# Phosphopantetheine adenylyltransferase minibinder: edits and their predicted effects

Target, phosphopantetheine adenylyltransferase: MTTAIYPGRFDPVTAGHLDIVKRASRLFDEIIIAVFDAPEKRTMFSTAERVSMFQNSINGIENVQVKSFNGLIVDYARSQNAKAIVRGIRMNADFEYEFEMALMNRKLAPDIDVVCLMTDIQYQFVRASLLKEVAKLGGDIEGLAPPNVILELKRRIEHEAGLIKE

Starting binder, 85 residues: GLKKIIEIAKKIIWDYDEDDAIKVADYIKSEEDVKFFAYLLYMNGVDAEDLKEIAELLGDYFKKNGKDKYSKKIKKILYKYAEMQ

Predicted structure:
């Protein structure tokens, strides 16, 4: 009956993102995880890889789909008949910026609400950029991302190191 | 107007080009327009490195053209959004 969109780059999906998806899946009839289709030069993983990794991470959540899109998220949300855009928020320092952004989203799409979900305290510092940085330095990333994502991240870092050695 | 800001933001979201980032300055007429442009980039998935580059390019452009308040505002907002990713 109600559809929400969870948009992001998901480069790659983290445990924090997955926590938000699980929480959103209990609040809406359907969740569309909307992966931005972006030029690869600014992402570690291709759009197809990011979609696949997220799809493989949501096993056991029946009302969730993973799709890619381009263009403005509000236009995509309308095309999917979504009533809400879900965002995860961390730490109180982010809230005032998220509130201003929701007001501006309302300016573009007054019929689509922004729904902010609080990230679990254990994932407050989990970001895709930090995950990638720790992995590149050989740090322990267990528990920061789904197991399949951890494997793909390590494989990609090893592959890039091998290419550089040439 | 707002339509032009949206049009330029869409081009940047799809394929960032420095000339497009500078071009938006012609259509920014208020601090609210600065915030709206920043919101469009962040909400639609522009990554942290591009946000920082745009902040420096637009910030320098606004400063050179006597619009110091816009320069400070765009840098503050886009750097904060880059951190929030």
């Amino acid at each position: 009956m109600t559809t929400a969109i969870y948009p992001g780059r998901f480069d790659p999906v983290t445990a924090g993102h997955l926590d938000i998806v699980k929480r959103a899946s209990r609040l809406f009839d359907e969740i569309i995880i909307a992966v931005f289709d972006a030029p690869e030069k600014r992402t570690m993983f291709s759009t197809a890889e990011r979609v696949s990794m997220f799809q493989n991470s949501i096993n056991g959540i029946e009302n969730v789909q993973v799709k890619s899109f381009n263009g403005l998220i509000v236009d995509y949300a309308r095309s999917q008949n979504a009533k809400a855009i879900v965002r995860g928020i961390r730490m109180n320092a982010d809230f005032e910026y998220e509130f201003e952004m929701a007001l501006m989203n309302r300016k573009l799409a007054p019929d689509i609400d922004v729904v902010c979900l609080m990230t679990d305290i254990q994932y407050q510092f989990v970001r895709a950029s930090l995950l990638k940085e720790v992995a590149k330095l050989g740090g322990d990333i267990e528990g920061l991302a789904p197991p399949n994502v951890i494997l793909e991240l390590k494989r990609r870092i090893e592959h890039e190191a091998g290419l550089i050695k040439e | 107007g707002l339509k032009k800001i949206i049009e330029i933001a869409k081009k940047i979201i799809w394929d960032y080009d420095e000339d497009d980032a500078i071009k938006v300055a012609d259509y920014i007429k208020s601090e609210e327009d600065v915030k709206f442009f920043a919101y469009l980039l962040y909400m639609n998935g522009v990554d942290a490195e591009d946000l920082k580059e745009i902040a420096e390019l637009l910030g320098d452009y606004f400063k050179k053209n006597g619009k110091d308040k816009y320069s400070k505002k765009i840098k503050k907002i886009l750097y904060k959004y880059a951190e929030m990713q």

Nothing here has been measured: the structures are computed models, and every ranking of one design over another is a prediction about binding, not an observation of it.

1. The first variant combines two edits to the starting design, D50Q in helix 4 and M84N in helix 5. D50 forms a salt bridge with the target's R42, while M84 packs against the target's Y97 and E98. The pair scores level with the starting design, which stays the working design. Q50 still reaches R42, now through a hydrogen bond and packing, but N84 keeps only marginal contact with the target's R90 and E98. Glutamine is uncharged yet polar, which probably lets it stay paired with the arginine. Because the edits are made together, their separate effects remain unknown.

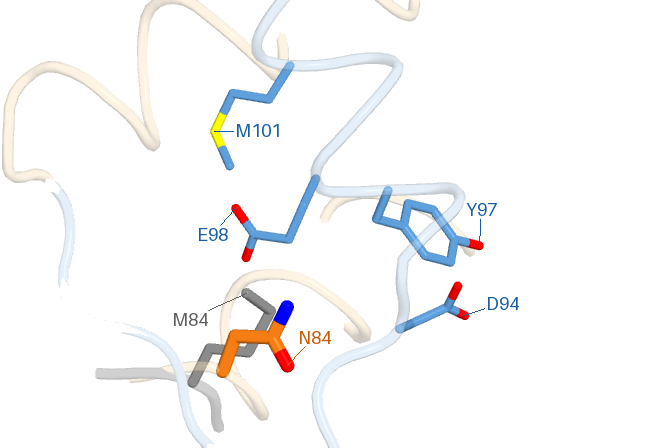
Close-up of M84N, with the old side chain in gray, the new one in orange and target residues D94, Y97, E98 and M101 in blue. Dashes in these pictures mark polar contacts in a single prediction; a bond that most other predictions lack is treated as absent in the text.

2. K80N shortens a helix 5 side chain and removes its positive charge. K80 lies against the ring of the target's Y97. The variant scores about the same as the working design, so the edit is not carried forward. N80 still packs on Y97 and adds a hydrogen bond to it. That new polar contact may make up for the lost length and charge.

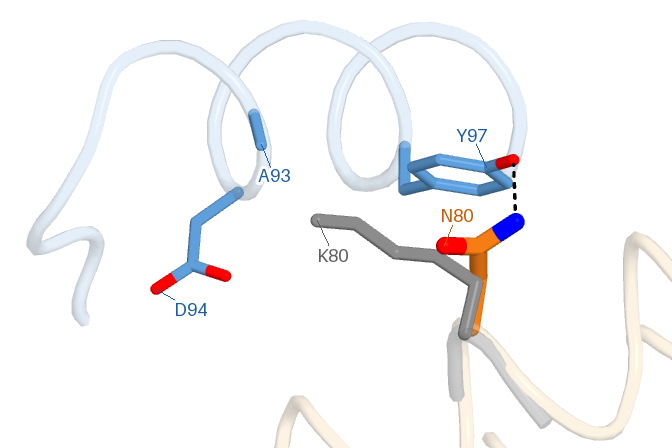
Close-up of K80N, with target residues A93, D94 and Y97.

3. E49K swaps a negative side chain for a positive one in helix 4. E49 is at the edge of the interface, with only slight contact to the target's R42. This variant scores above the working design and replaces it, so K49 is carried forward. K49 itself makes no steady contact with the target. The model does show the binder's D15 newly bridged to R42 and packed on the target's P39, and W14 reaching A38, while Y81 loses M101. Lysine would not be expected to attract an arginine, so the direct contacts do not explain the gain.

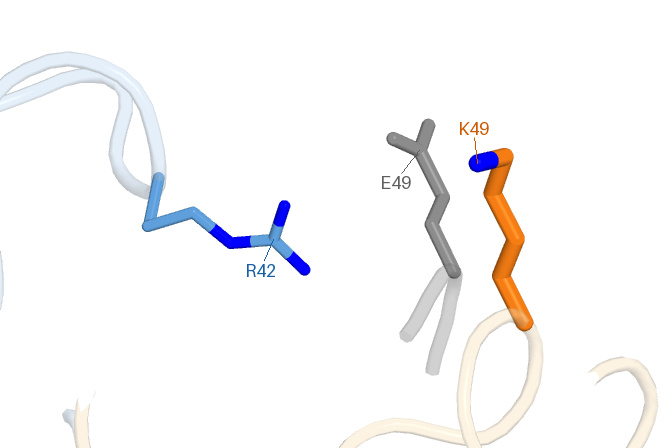
Close-up of E49K, with target residue R42.

4. I13M replaces a branched side chain in helix 1 with a longer, more flexible one. I13 only grazes the target's L72. The variant scores below the working design, and I13 stays. M13 actually gains contact, packing on the target's G71 and L72, but elsewhere D15 loses both P39 and its salt bridge with R42, and M43 loses I85. The extra bulk may disturb the neighboring fit, though the contacts cannot prove it.

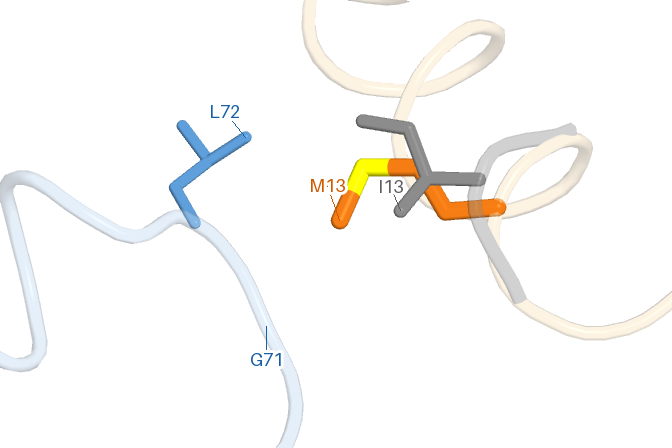
Close-up of I13M, with target residues G71 and L72.

5. Q85P places a proline in the loop at the binder's C-terminal end. Here the backbone of Q85, not its side chain, hydrogen-bonds to the target's R127. The variant scores below the working design, and Q85 is kept. P85 packs on the target's R90 instead, and the backbone of E83 takes up a hydrogen bond to R127. W14 also loses its packing on A38 and P39. Proline has a rigid ring and no backbone N–H, so it is a plausible misfit where the backbone itself does the work.

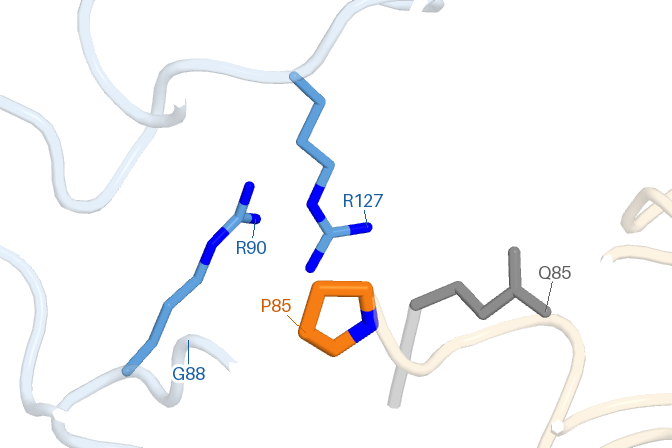
Close-up of Q85P, with target residues G88, R90 and R127.

6. I77L exchanges one nonpolar side chain for another of equal size in helix 5. I77 has only light contact with the target's Y97. The result is level with the working design, which is unchanged. L77 packs more fully on Y97, and the binder's Y81 regains the target's M101. Both residues are greasy and similar in volume, which likely explains why so little changes.

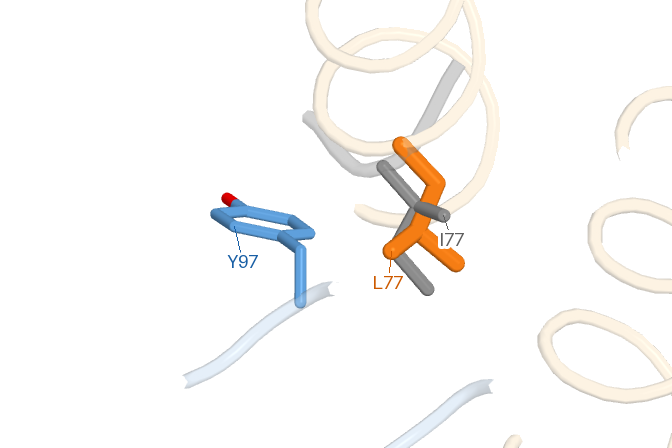
Close-up of I77L, with target residue Y97.

7. D15E keeps the negative charge but lengthens the side chain, in the loop after helix 1. D15 forms salt bridges with the target's K41 and R42 and packs on P39 and R42. The variant scores about the same as the working design, and D15 remains. E15 holds the salt bridge with K41 but gives up the other contacts, while W14 loses A38 and M43 loses I85 and M101. Keeping a negative charge beside K41 may be enough to offset those losses.

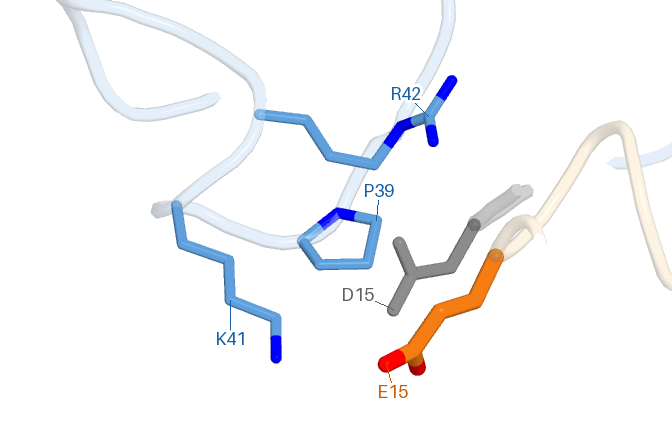
Close-up of D15E, with target residues P39, K41 and R42.

8. N44Q adds a single carbon to a side chain in helix 3. N44 packs on the target's L72 and I73, and its side chain hydrogen-bonds to the backbone of I73. The variant falls far below the working design, and N44 stays. Surprisingly, Q44 is modelled with all the same contacts. The visible changes are elsewhere: D15 loses P39 and R42, and M43 loses I85. The longer side chain may fit less comfortably, but the contacts at this position do not account for so large a drop.

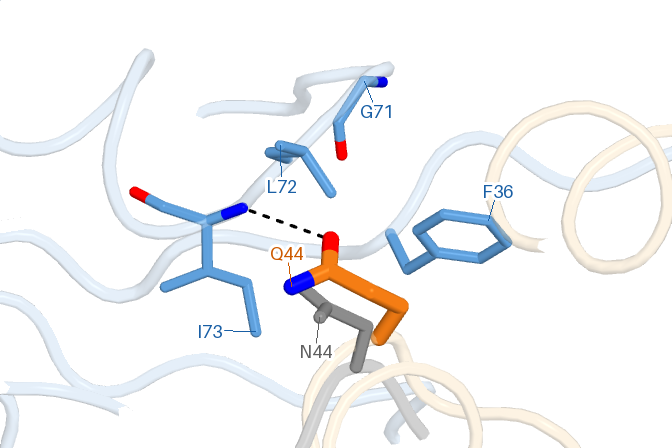
Close-up of N44Q, with target residues F36, G71, L72 and I73.

9. K10Y puts an aromatic ring in helix 1 in place of a flexible, charged chain. K10 packs on the target's L72 and forms a salt bridge with D75. The variant scores far below the working design, so K10 is retained. Y10 packs on G71 and L72 but has no link to D75, and W14 and D15 lose contacts around A38 and P39. Either the lost charge or the bulky ring could be responsible; this edit alone cannot say which.

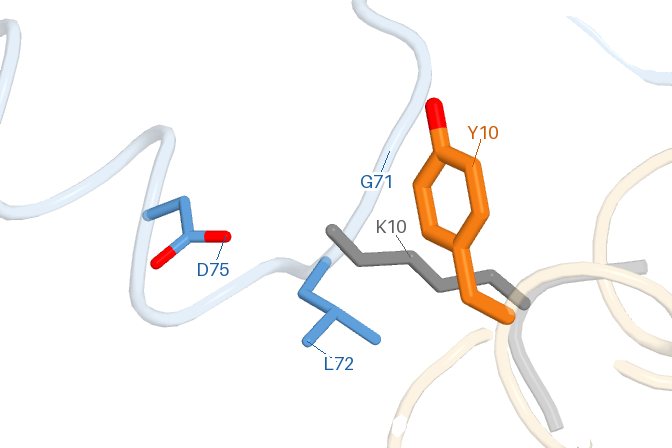
Close-up of K10Y, with target residues G71, L72 and D75.

10. K10Q tests the same position with a side chain that is polar, flexible and uncharged. The starting point is again K10, packed on the target's L72 and bridged to D75. This time the score is level with the working design, which still keeps K10. Q10 holds the packing on L72 but loses the salt bridge, and W14 loses N70. Since glutamine gives up the same charge pairing without the large drop seen for tyrosine, the ring's size and shape are the likelier problem there.

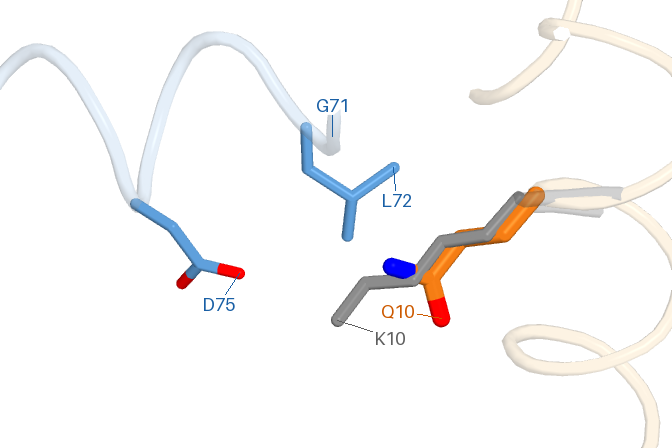
Close-up of K10Q, with target residues G71, L72 and D75.

11. Two edits come together here: I6M in helix 1 and D15N in the following loop. I6 lightly touches the target's L72 and L108; D15 has the K41 and R42 salt bridges described above. The pair scores below the working design, and neither edit is kept. M6 packs more fully on L72 and L108, but N15 has only a trace of contact with P39 and no salt bridge. Losing the negative charge beside two basic residues is a reasonable suspect, although the shared change at position 6 prevents a firm assignment.

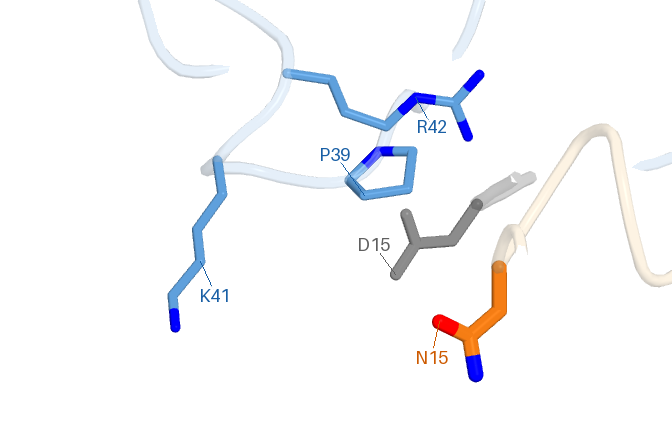
Close-up of D15N, with target residues P39, K41 and R42.

12. D17K reverses a charge in the loop after helix 1, and Y81G strips a helix 5 side chain back to hydrogen. D17 has no steady contact with the target, whereas Y81 packs on the target's Y97. Together they score above the working design, and both are carried forward with K49. K17 still makes no steady contact, and G81 only brushes Y97. The binder's Y39 now packs on Y97 and E100, though it gives up N105. Removing the large Y81 ring may make room for that shift, but the two edits are not separated.

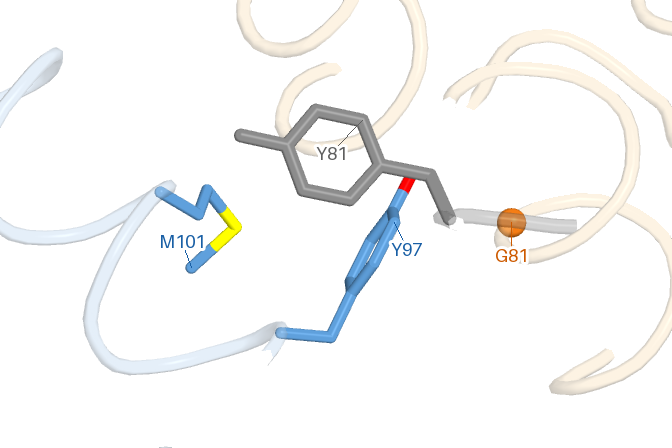
Close-up of Y81G, with target residues Y97 and M101.

13. D47A trims a charged side chain to a methyl group in the loop between helices 3 and 4. D47 packs on the target's R9 and R42 and forms a salt bridge with R9. The variant scores level with the working design, and D47 stays for now. A47 keeps some packing on R42 but loses R9 altogether. The salt bridge therefore seems to add little to the predicted result.

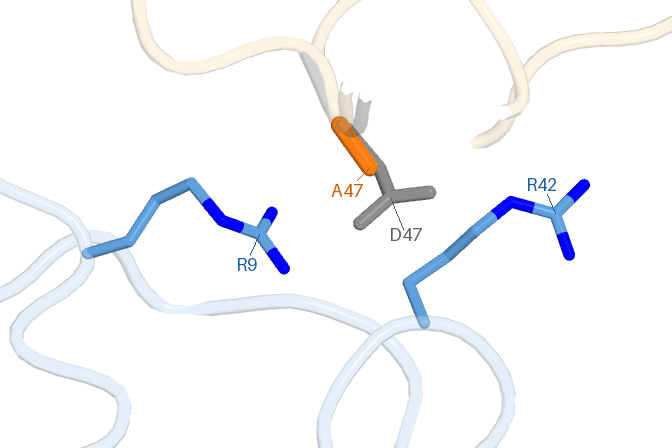
Close-up of D47A, with target residues R9 and R42.

14. L40D places a negative charge in the middle of helix 3. L40 packs on the target's M104, a nonpolar contact. The variant scores far below the working design, and L40 is kept. D40 loses M104 and barely meets L72, while F36 loses K107 and Y42 loses its hydrogen bond to E98. A charged side chain next to methionine and leucine is a poor chemical match, which probably explains much of the fall.

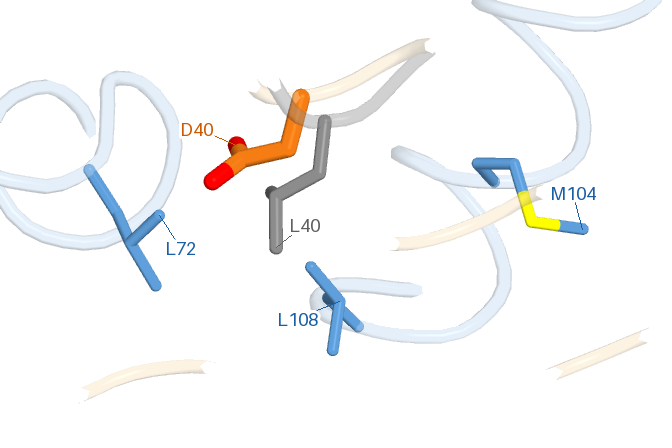
Close-up of L40D, with target residues L72, M104 and L108.

15. I77Y returns to helix 5 with a much larger, aromatic side chain. In the current working design I77 packs on the target's Y97, and its backbone hydrogen-bonds to the same residue. The score is about the same, so I77 stays. Y77 keeps both contacts and adds packing on E100 and M101 plus a hydrogen bond to E100. Meanwhile Y39 loses Y97 and E100, and D15 loses P39. The new contacts may simply replace those given up nearby.

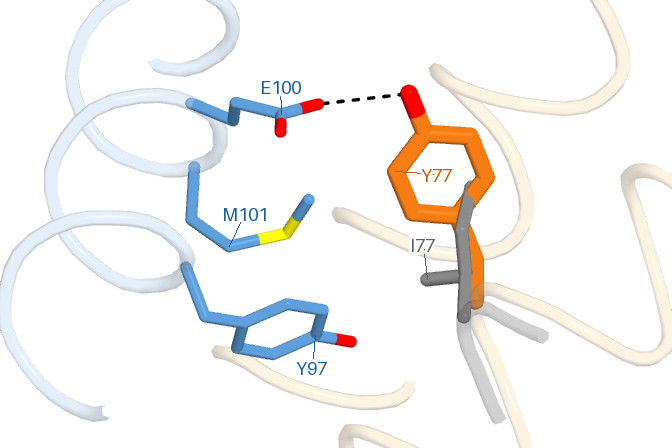
Close-up of I77Y, with target residues Y97, E100 and M101.

16. D47M puts a long nonpolar side chain where D47 packs on the target's R9 and R42 and bridges to R9. This variant scores above the working design and takes its place. M47 packs on both arginines without the salt bridge. Compared with alanine, methionine is long enough to reach both, and its greasy chain can lie along the carbon-rich part of an arginine side chain; that reach is the likely advantage.

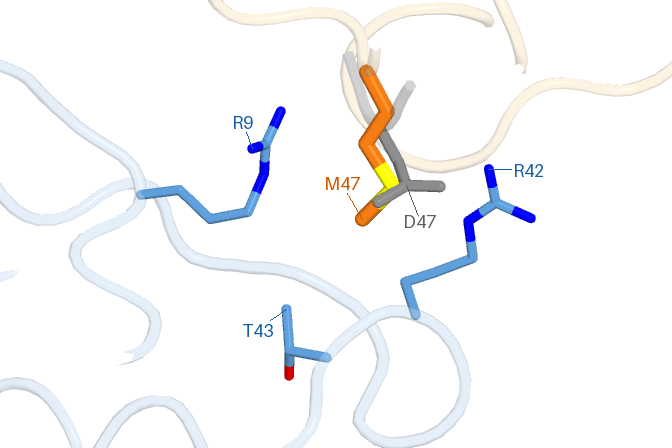
Close-up of D47M, with target residues R9, R42 and T43.

The best design overall is this last one, carrying E49K, D17K, Y81G and D47M. It scores far above the starting design, and its interface is predicted with confidence.

Final binder: GLKKIIEIAKKIIWDYKEDDAIKVADYIKSEEDVKFFAYLLYMNGVMAKDLKEIAELLGDYFKKNGKDKYSKKIKKILYKGAEMQ

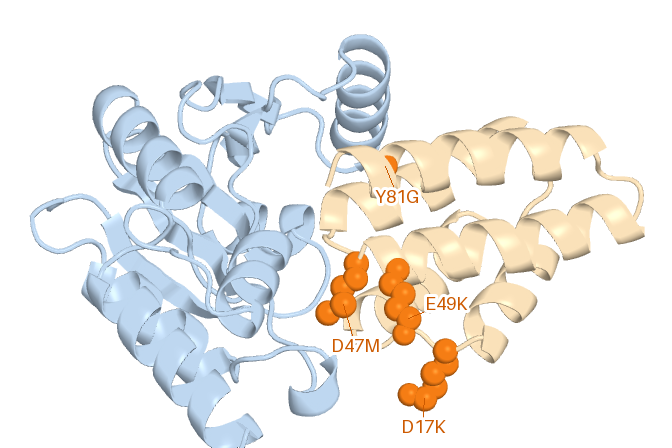
The whole final complex, with the target in pale blue, the binder in pale orange and the side chains that differ from the start as orange spheres.

What this target wants from a binder, as far as the predictions go, is a nonpolar center with well-placed polar contacts around it. In helix 3, they favor a nonpolar side chain at position 40, facing the target's L72 and M104, and an aspartate there is strongly disfavored. Asparagine at 44 is best left alone, since even glutamine is predicted to cost a great deal. At position 10, beside L72 and D75, a flexible polar chain suits; lysine and glutamine score alike, and tyrosine is to be avoided. Near K41 and R42, a negative charge at 15 looks useful, with aspartate and glutamate equivalent, though the evidence against asparagine comes from a paired edit. Position 47 favors a long nonpolar side chain over R9 and R42. Position 77, against Y97, accepts isoleucine, leucine or tyrosine. Methionine at 13 and proline at 85 are both disfavored. Lysine at 49 is favored for reasons the contacts do not reveal, and the gain from K17 with G81 belongs to the pair until each is tried alone.